Designing an antibody Fv against a plant helical-domain protein

The target is a bifunctional inhibitor/plant lipid transfer protein/seed storage helical domain-containing protein from flowering plants (Mesangiospermae), possibly just one domain of it.

Target sequence: MTSKLQTLMWVVFLVTLGEALKPGLSQACPTSYYSALMQLLPCRQAVGPFSPLPPSEACCVVVKSLGQPCLCSIINGPPISGVDRSMAMLLPAKCAANFGPCTPEA

Its site joins a proline-rich loop to neighbouring helices. No assay lies behind these results: a model predicts every structure and every effect on binding.

Starting Fv: VH: QVQLVQSGAEVKKPGSSVKVSCKASGDTKLIEVASWVRQAPGQGLEWMGGINLINGKANYAPKFQDTVTITADKSTNTVYMEMRSLRSEDTAVYYCASHFFDLKERKLKQPWGQGTLVTVSS VL: QSALTQPASVSGSPGQSITISCTGTSSDVEEYGYLSWYQQHPGKAPKLMIFDVSKRPSGVSNRFSGSKSGNTASLTISGLQVEDEADYYCSSYNTEKKTVVFGGGTKLTVL

Here is the predicted structure of the unmutated complex.
């Protein structure tokens, strides 16, 4: 029951974000920006504002495959429901991705 | 290894305030979340609130929203919990705890402080 | 009131297995799997025994295991030892309320 609510909330967010996305943002990702967001669903448990959970292995595979330009454009982009930007910025380090942290915009 | 050391026991009168500190020491200064949990004598654990130490935002259990303030001073690696308008029912041991992912060991860490007894009596 | 319900006490003999239940709502137990178990000996701070429903932190004996079915999580202690006598709490992060809740606690007695 609650799994369906979480998935619905992510789907609604992703559909809304897709309508608002600027064309330039999609070029930072190896696939479309929307597709990259869908691949990041396994990370949702690790990026809540008070979440006690480390990122799963599935999450970290996606983080590494998307790369820094794509991941950082998503994290620094429009707010995502249920995602704390500060916690999301820790994903590359927590996943041992071989790229530097995302720099927040001043 | 990270250790949380809390300030000493306090005896307070009803209507007053108390501010308990929780200082992190050891190999890491990056604590992602800190929480305050209290335990009245003979009772269970009760979460009071927490603070996200990366962005500085606190969140509170509804029961404590109006009387508790949680803050942090990153320059001293210290988290504070202030409780106002104390009542005798607020007599408890107050624990701080943190959550963080230790990048060196690549493990989740959850250290707890030793607890601070706050006694509220006339 | 706690959103997580635990039995007030359980008991067992050395060498046996026991199970402590923790029942909540779908948002407290089923939806995110953010459930943890803590052990507390008298006069001591709680110690994390299980996180993310079934994962053990470093240094916790494999005699401790966790599982979940529907809205009920379970802590199982196999090969019960006298040192396991303590209070046990489940805890969950409620994503709707953005709060942590504890169960009421279970006193484990080893006879």
């Amino acid at each position: 029951m609650t799994s369906k609510l979480q998935t619905l909330m992510w789907v609604v967010f992703l559909v809304t974000l897709g309508e608002a996305l600027k064309p330039g943002l999609s070029q930072a990702c190896p696939t479309s920006y929307y597709s990259a967001l869908m691949q990041l669903l396994p990370c949702r448990q690790a990026v809540g504002p008070f979440s006690p959970l480390p990122p799963s292995e599935a999450c970290c595979v996606v983080v590494k495959s998307l790369g820094q330009p794509c991941l950082c454009s998503i994290i620094n982009g429009p707010p995502i429901s249920g995602v704390d930007r500060s916690m999301a910025m820790l994903l590359p380090a927590k996943c041992a991705a071989n790229f530097g942290p995302c720099t927040p915009e001043a | 290894q990270v250790q949380l050391v809390q300030s000493g026991a306090e005896v307070k009168k009803p209507g007053s305030s108390v501010k308990v500190s929780c200082k992190a020491s050891g190999d890491t200064k990056l604590i992602e979340v800190a929480s305050w949990v209290r335990q009245a004598p003979g009772q269970g654990l009760e979460w009071m609130g927490g603070i996200n130490l990366i962005n500085g935002k606190a969140n509170y259990a509804p029961k404590f929203q109006d009387t508790v303030t949680i803050t942090a001073d990153k320059s001293t690696n210290t988290v504070y919990m202030e409780m106002r308008s104390l009542r005798s029912e607020d007599t408890a041991v107050y624990y701080c705890a943190s959550h963080f992912f230790d990048l060196k060991e690549r493990k989740l860490k959850q250290p707890w402080g030793q607890g601070t007894l706050v006694t509220v009596s006339s | 009131q706690s959103a997580l319900t635990q039995p007030a006490s359980v008991s067992g003999s050395p060498g046996q297995s026991i199970t402590i239940s923790c029942t909540g709502t779908s948002s407290d137990v089923e939806e995110y799997g953010y459930l943890s178990w803590y052990q507390q000996h008298p006069g001591k701070a709680p110690k994390l025994m299980i996180f993310d429903v079934s994962k053990r932190p470093s240094g916790v004996s494999n005699r401790f295991s966790g599982s979940k079915s529907g809205n009920t999580a379970s802590l199982t202690i196999s090969g019960l030892q006298v040192e396991d006598e303590a209070d046990y709490y489940c805890s969950s992060y409620n994503t709707e309320k953005k709060t942590v809740v504890f169960g009421g606690g279970t006193k484990l007695t080893v006879l």

Numbering is sequential along each chain. Each variant is built on and compared with the template, the best design so far.

1. Problem: Heavy-chain Asn52 hydrogen-bonds to the backbone of target Pro49, and light-chain Tyr34 lies against target Gln45 and Leu53. Can I order heavy-chain N52D with light-chain Y34F without worrying about losing binding? Solution: No, predicted binding drops sharply, and the template stays. The model finds no reliable pose. Aspartate lacks asparagine's hydrogen-bond donor and phenylalanine lacks tyrosine's hydroxyl, so either could be responsible.

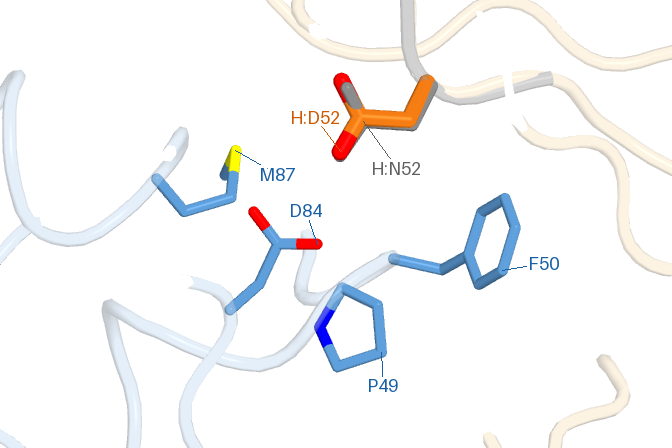
Heavy-chain N52D is overlaid on the earlier pose, with the old side chain gray, the new one orange, and target Pro49, Phe50, Asp84 and Met87 blue. In every panel, a dashed line is a polar contact in that particular model; a bond that most other predictions lack is treated as absent in the text.

2. Problem: Heavy-chain Asn55 hydrogen-bonds to target Asp84. Is N55G a help, a hindrance, or neither? Solution: Neither, really, in the prediction, so the template stays. Glycine gives up that bond and only grazes target Ser86, suggesting the bond is dispensable.

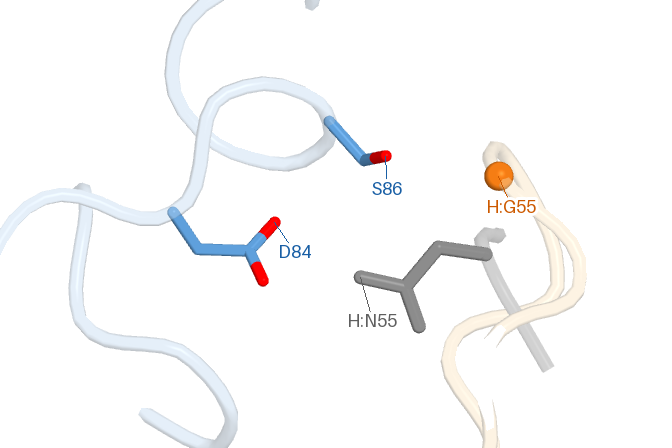
Heavy-chain N55G is shown with target Asp84 and Ser86.

3. Problem: Heavy-chain Glu32 rests on target Leu90 and forms a salt bridge with target Lys94, while light-chain Glu30 has no lasting contact. Any binding benefit from heavy-chain E32W with light-chain E30H? Solution: None. The pair is a large predicted liability and is dropped. No dependable pose emerges. Replacing a charge partner with a bulky ring is a plausible cause, though E30H may contribute.

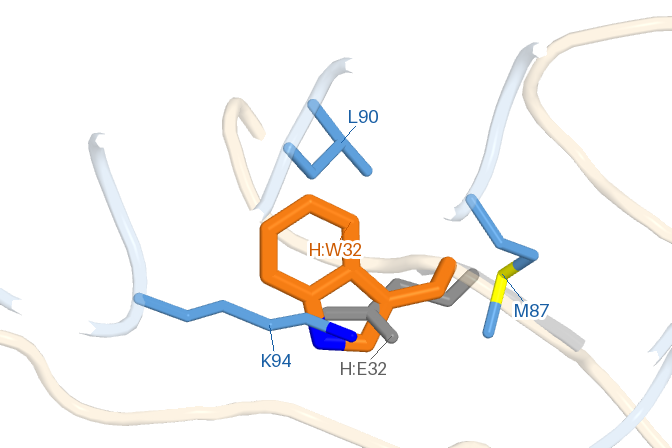
Heavy-chain E32W is shown with target Met87, Leu90 and Lys94.

4. Problem: Heavy-chain Val33 packs against target Phe50, which heavy-chain Ala58 just brushes. Should V33I with A58I be considered a gain-of-binding variant? Solution: Yes, it gains predicted binding and becomes the template. Ile33 reaches target Ser51 as well as Phe50, Ile58 still only brushes Phe50, and heavy-chain Lys57 gains a salt bridge to target Asp84. Fuller packing and the new charge pair may both help, but neither substitution is tested alone.

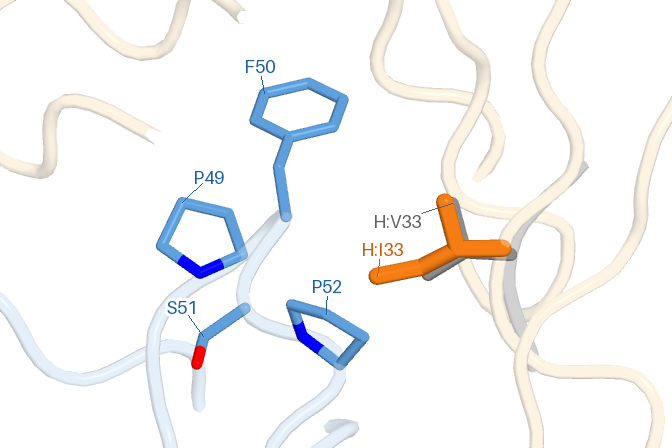
Heavy-chain V33I is shown with target Pro49, Phe50, Ser51 and Pro52.

5. Problem: Heavy-chain Asn55 bonds to target Asp84 and touches Ser86, while light-chain Tyr93 lies against target Phe50 and Ser51. Can I order heavy-chain N55E with light-chain Y93H without risking binding? Solution: No, computed binding falls steeply, so both are discarded. The model cannot place the Fv reliably. Since glycine was tolerated at heavy-chain 55, repulsion from Asp84 seems likelier than a missed hydrogen bond. The smaller, more polar histidine may also cover Phe50 poorly.

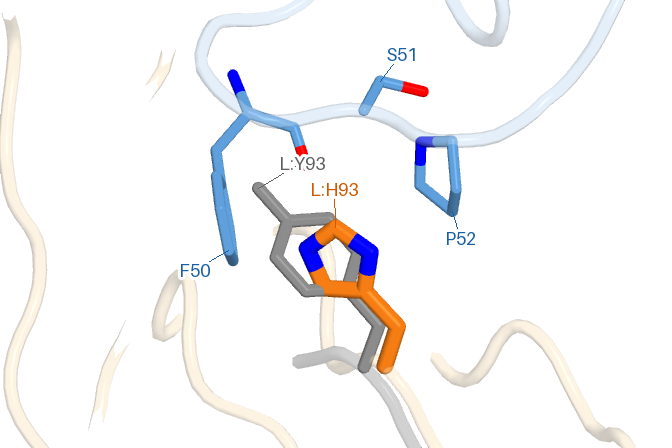
Light-chain Y93H is shown with target Phe50, Ser51 and Pro52.

6. Problem: Heavy-chain Ile33 contacts target Phe50 and Ser51, while light-chain Glu30 has no steady partner. What is the verdict on heavy-chain I33A with light-chain E30G? Solution: A major hindrance in the model, and the template stays. No convincing pose remains. Alanine could leave a gap beside Phe50, but both unsuccessful pairs that remove Glu30 leave open a role for that residue too.

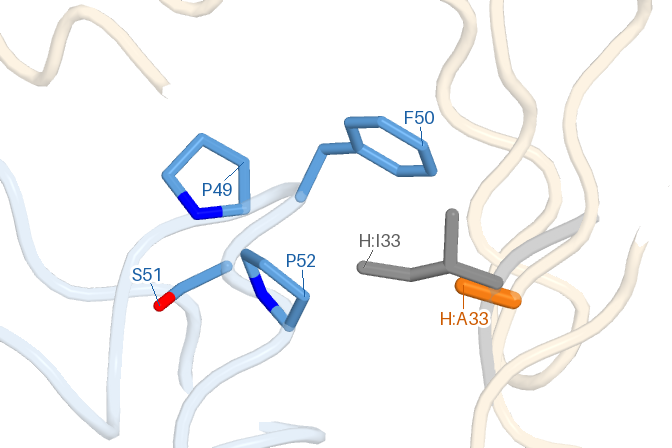
Heavy-chain I33A is shown with target Pro49, Phe50, Ser51 and Pro52.

7. Problem: Heavy-chain Asn52 bonds to the target Pro49 backbone, and light-chain Tyr32 grazes target Leu5. Any binding benefit from heavy-chain N52I with light-chain Y32T? Solution: None. Predicted binding is far poorer, and the pair is dropped. The pose becomes uncertain. Isoleucine's side chain cannot hydrogen-bond, although losing the light-chain ring could also matter.

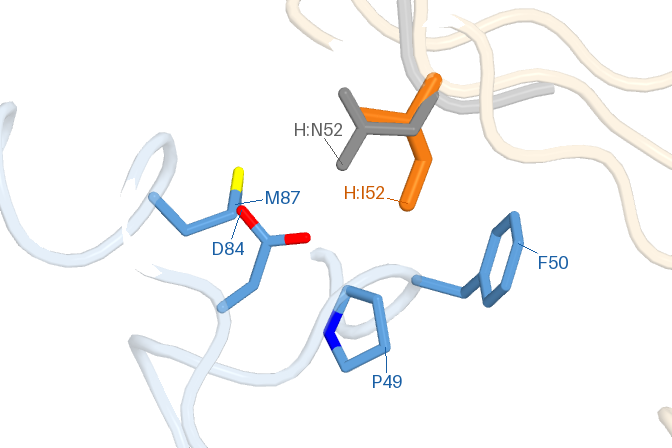
Heavy-chain N52I is overlaid on the earlier pose near target Pro49, Phe50, Asp84 and Met87.

8. Problem: Heavy-chain Ile54 sits against target Ser86 and Leu90, while light-chain Gly33 makes no regular contact. Is heavy-chain I54S with light-chain G33L a gain-of-binding variant? Solution: No, it loses heavily in the prediction and is set aside. No trustworthy pose is found. Serine may remove nonpolar cover from the target helix, or leucine may distort the light-chain loop.

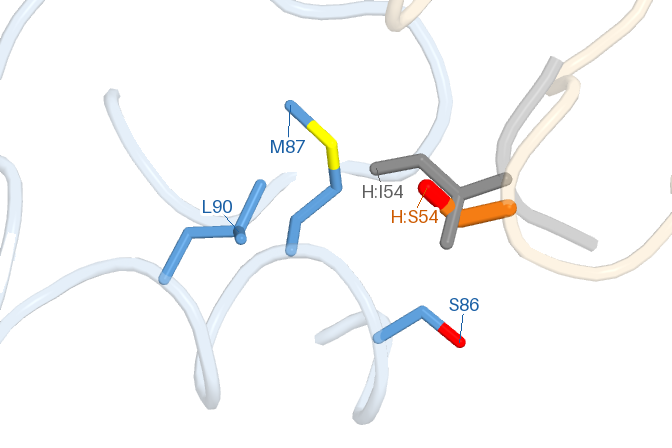
Heavy-chain I54S is shown with target Ser86, Met87 and Leu90.

9. Problem: Heavy-chain Asn52 still bonds to the target Pro49 backbone, and light-chain Tyr32 skims target Leu5. Can I safely order heavy-chain N52M with light-chain Y32T? Solution: No, expected binding drops sharply, and the template stays. Again the pose is unresolved. Methionine, like aspartate and isoleucine, lacks a side-chain donor for a backbone carbonyl. That fits a need for Asn52, but every replacement comes with a second substitution, twice Y32T.

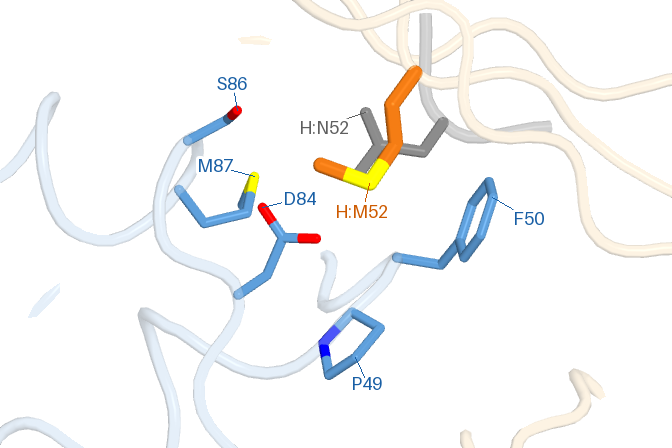
Heavy-chain N52M is shown with target Pro49, Phe50, Asp84, Ser86 and Met87.

10. Problem: Heavy-chain His99 rests against target Pro52. Is H99Y a help, a hindrance, or neither? Solution: Neither, by the model, so it is not adopted. Tyrosine keeps Pro52, packs against target Leu53 and hydrogen-bonds to its backbone. The larger ring evidently fits, but the extra contacts bring no clear gain.

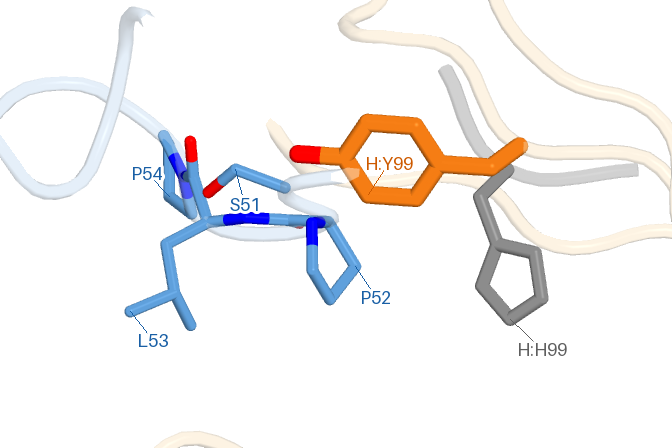
Heavy-chain H99Y is shown with target Ser51, Pro52, Leu53 and Pro54.

11. Problem: Heavy-chain Phe101 packs against target Pro54 and Lys94, and light-chain Tyr93 against target Phe50 and Ser51. Any binding benefit from heavy-chain F101R with light-chain Y93F? Solution: None. This is a severe predicted liability, and the template stays. The Fv has no well-defined placement. Arginine puts positive charge near Lys94 and may repel it. Tyr93's hydroxyl could also matter, since both its replacements lack one.

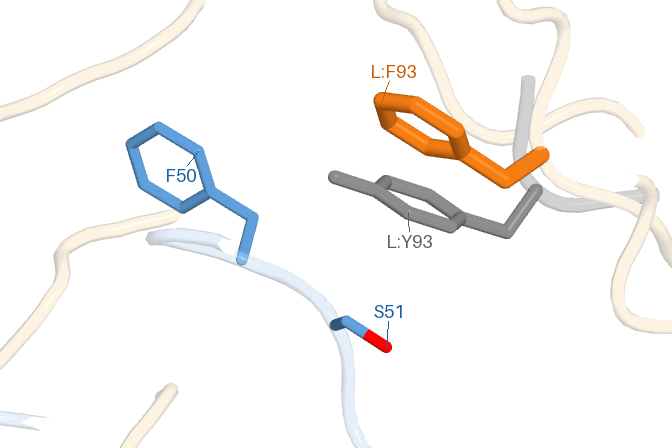
Light-chain Y93F is overlaid on the earlier pose beside target Phe50 and Ser51.

12. Problem: Light-chain Gly33 has no steady contact with the target. Should G33D count as a gain-of-binding variant? Solution: No, modelled binding is far worse, and it is rejected. This substitution alone leaves no reliable pose, which the contacts do not explain. Together with G33L, it suggests that the loop needs glycine's small size or backbone freedom.

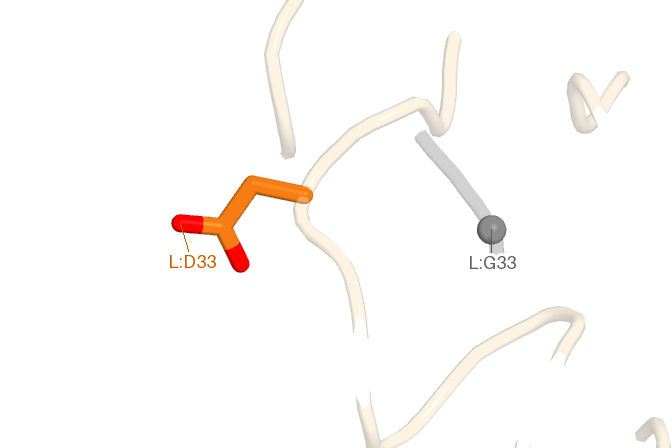
Light-chain G33D is overlaid on the earlier pose, with no target residue near enough to draw.

13. Problem: Light-chain Lys98 lies against target Pro49 and Phe50. Can I order K98E without worrying about losing binding? Solution: Yes, predicted binding improves, and this becomes the template. Glutamate keeps the same partners. Elsewhere, light-chain Asp52 trades packing with target Leu53 for a hydrogen bond to Gln45, light-chain Tyr93 reaches target Gly48, and light-chain Thr95 bonds to target Arg44. The charge reversal may let the light chain settle more favorably near that arginine.

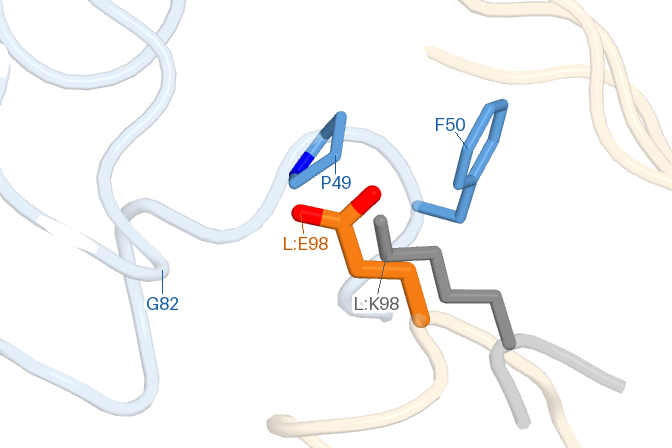
Light-chain K98E is shown with target Pro49, Phe50 and Gly82.

14. Problem: Heavy-chain His99 now touches target Pro52 and Leu53 and bonds to the Pro52 backbone. What is the verdict on H99Y in this template? Solution: A predicted help, and it is carried forward. Tyrosine keeps the packing, bonds to the Leu53 backbone instead, and adds a hydrogen bond to target Lys94. That bond was absent in variant 10, so light-chain K98E may have shifted the fit enough to bring Lys94 within reach.

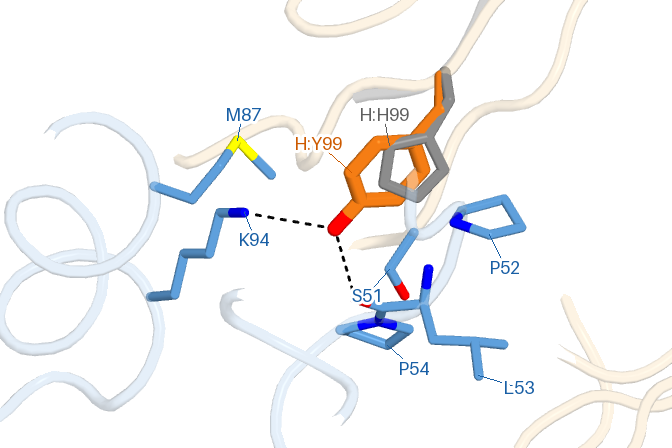
Heavy-chain H99Y is shown with target Pro52, Leu53, Pro54, Met87 and Lys94.

15. Problem: Heavy-chain Tyr99 engages target Pro52, Leu53 and Lys94, while heavy-chain Leu108 touches target Pro54. Any binding benefit from Y99S with L108Y? Solution: None. The pair is a predicted liability, so the template stays. Ser99 retains only Pro52, and Tyr108 still meets Pro54. Heavy-chain Ile33 loses target Ser51 and heavy-chain Phe101 loses Pro54, though light-chain Glu96 picks up target Thr2. Serine is probably too short to link loop and helix, and Tyr108 may crowd its neighbours.

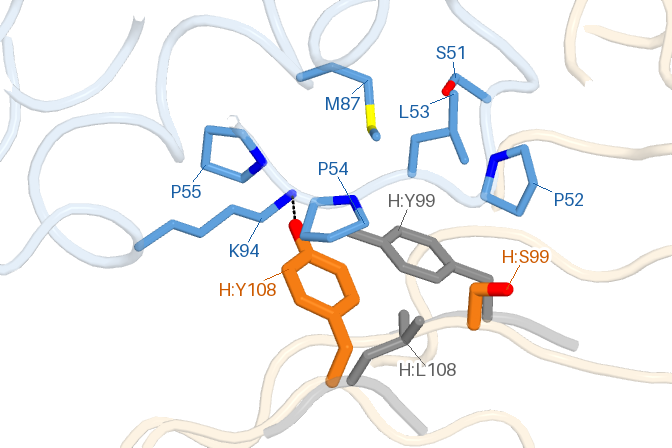
Heavy-chain Y99S and L108Y are shown with target Pro52, Leu53, Pro54 and Lys94.

16. Problem: Light-chain Tyr34 packs against target Gln45 and Leu53, its backbone bonding to Gln45, while light-chain Asp52 now only brushes target Leu53 and Ser56. Is Y34S with D52N a gain-of-binding variant? Solution: Yes, it gains computed binding and becomes the template. Ser34 keeps only the Gln45 packing, Asn52 hydrogen-bonds to the target Pro54 backbone, and light-chain Tyr93 loses a contact with target Pro52. Asparagine supplies a donor that aspartate lacks, and serine may make room, but their shares cannot be separated.

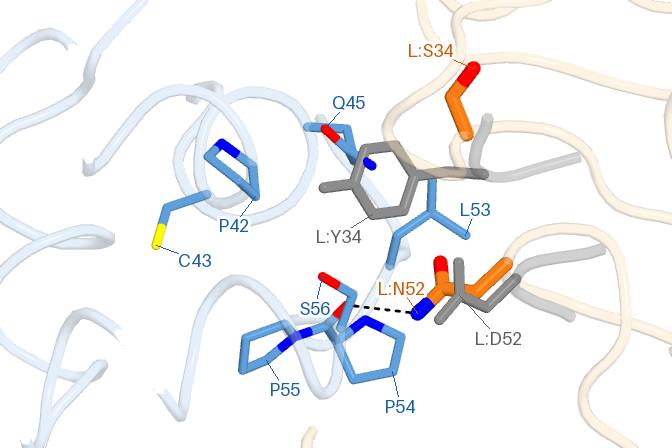
Light-chain Y34S and D52N are shown with target Gln45, Leu53, Pro54 and Ser56.

Variant 16 is the best design overall, predicted to bind far better than the start, with a confidently modelled interface. It carries heavy-chain V33I, A58I and H99Y, and light-chain Y34S, D52N and K98E.

Final Fv: VH: QVQLVQSGAEVKKPGSSVKVSCKASGDTKLIEIASWVRQAPGQGLEWMGGINLINGKINYAPKFQDTVTITADKSTNTVYMEMRSLRSEDTAVYYCASYFFDLKERKLKQPWGQGTLVTVSS VL: QSALTQPASVSGSPGQSITISCTGTSSDVEEYGSLSWYQQHPGKAPKLMIFNVSKRPSGVSNRFSGSKSGNTASLTISGLQVEDEADYYCSSYNTEKETVVFGGGTKLTVL

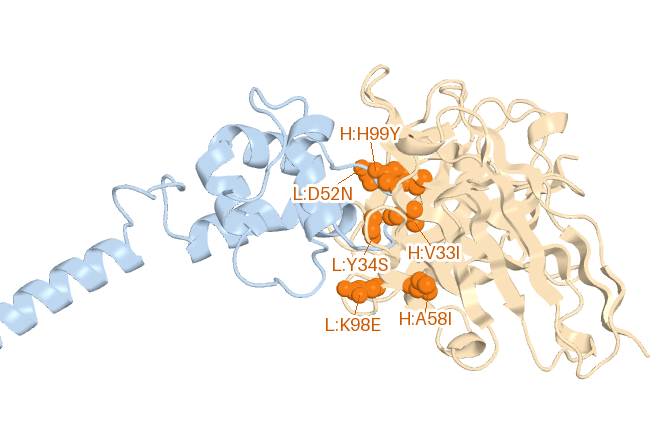
The final complex shows the target in pale blue, the binder in pale orange, and side chains that differ from the start as orange spheres.

What does this target want? The predictions favor nonpolar and aromatic cover for its Pro49 to Pro54 loop: heavy-chain Ile33 and light-chain Tyr93 around Phe50, heavy-chain Tyr99 at Pro52 and Leu53, and heavy-chain Phe101 and Leu108 at Pro54. They also favor amide donors to that loop's backbone, from Asn52 of each chain, and glutamate over lysine at light-chain 98. On the helical side, the favored design meets target Lys94 with heavy-chain Glu32, Tyr99 and Phe101, target Ser86 with heavy-chain Ile54, and target Asp84 with heavy-chain Lys57.

The predictions discourage replacing light-chain Gly33. Less certainly, because the evidence comes from paired substitutions, they discourage placing like charges near target Asp84 or Lys94, removing the amide of heavy-chain Asn52, and shrinking heavy-chain 33, 54 or 99 to alanine or serine.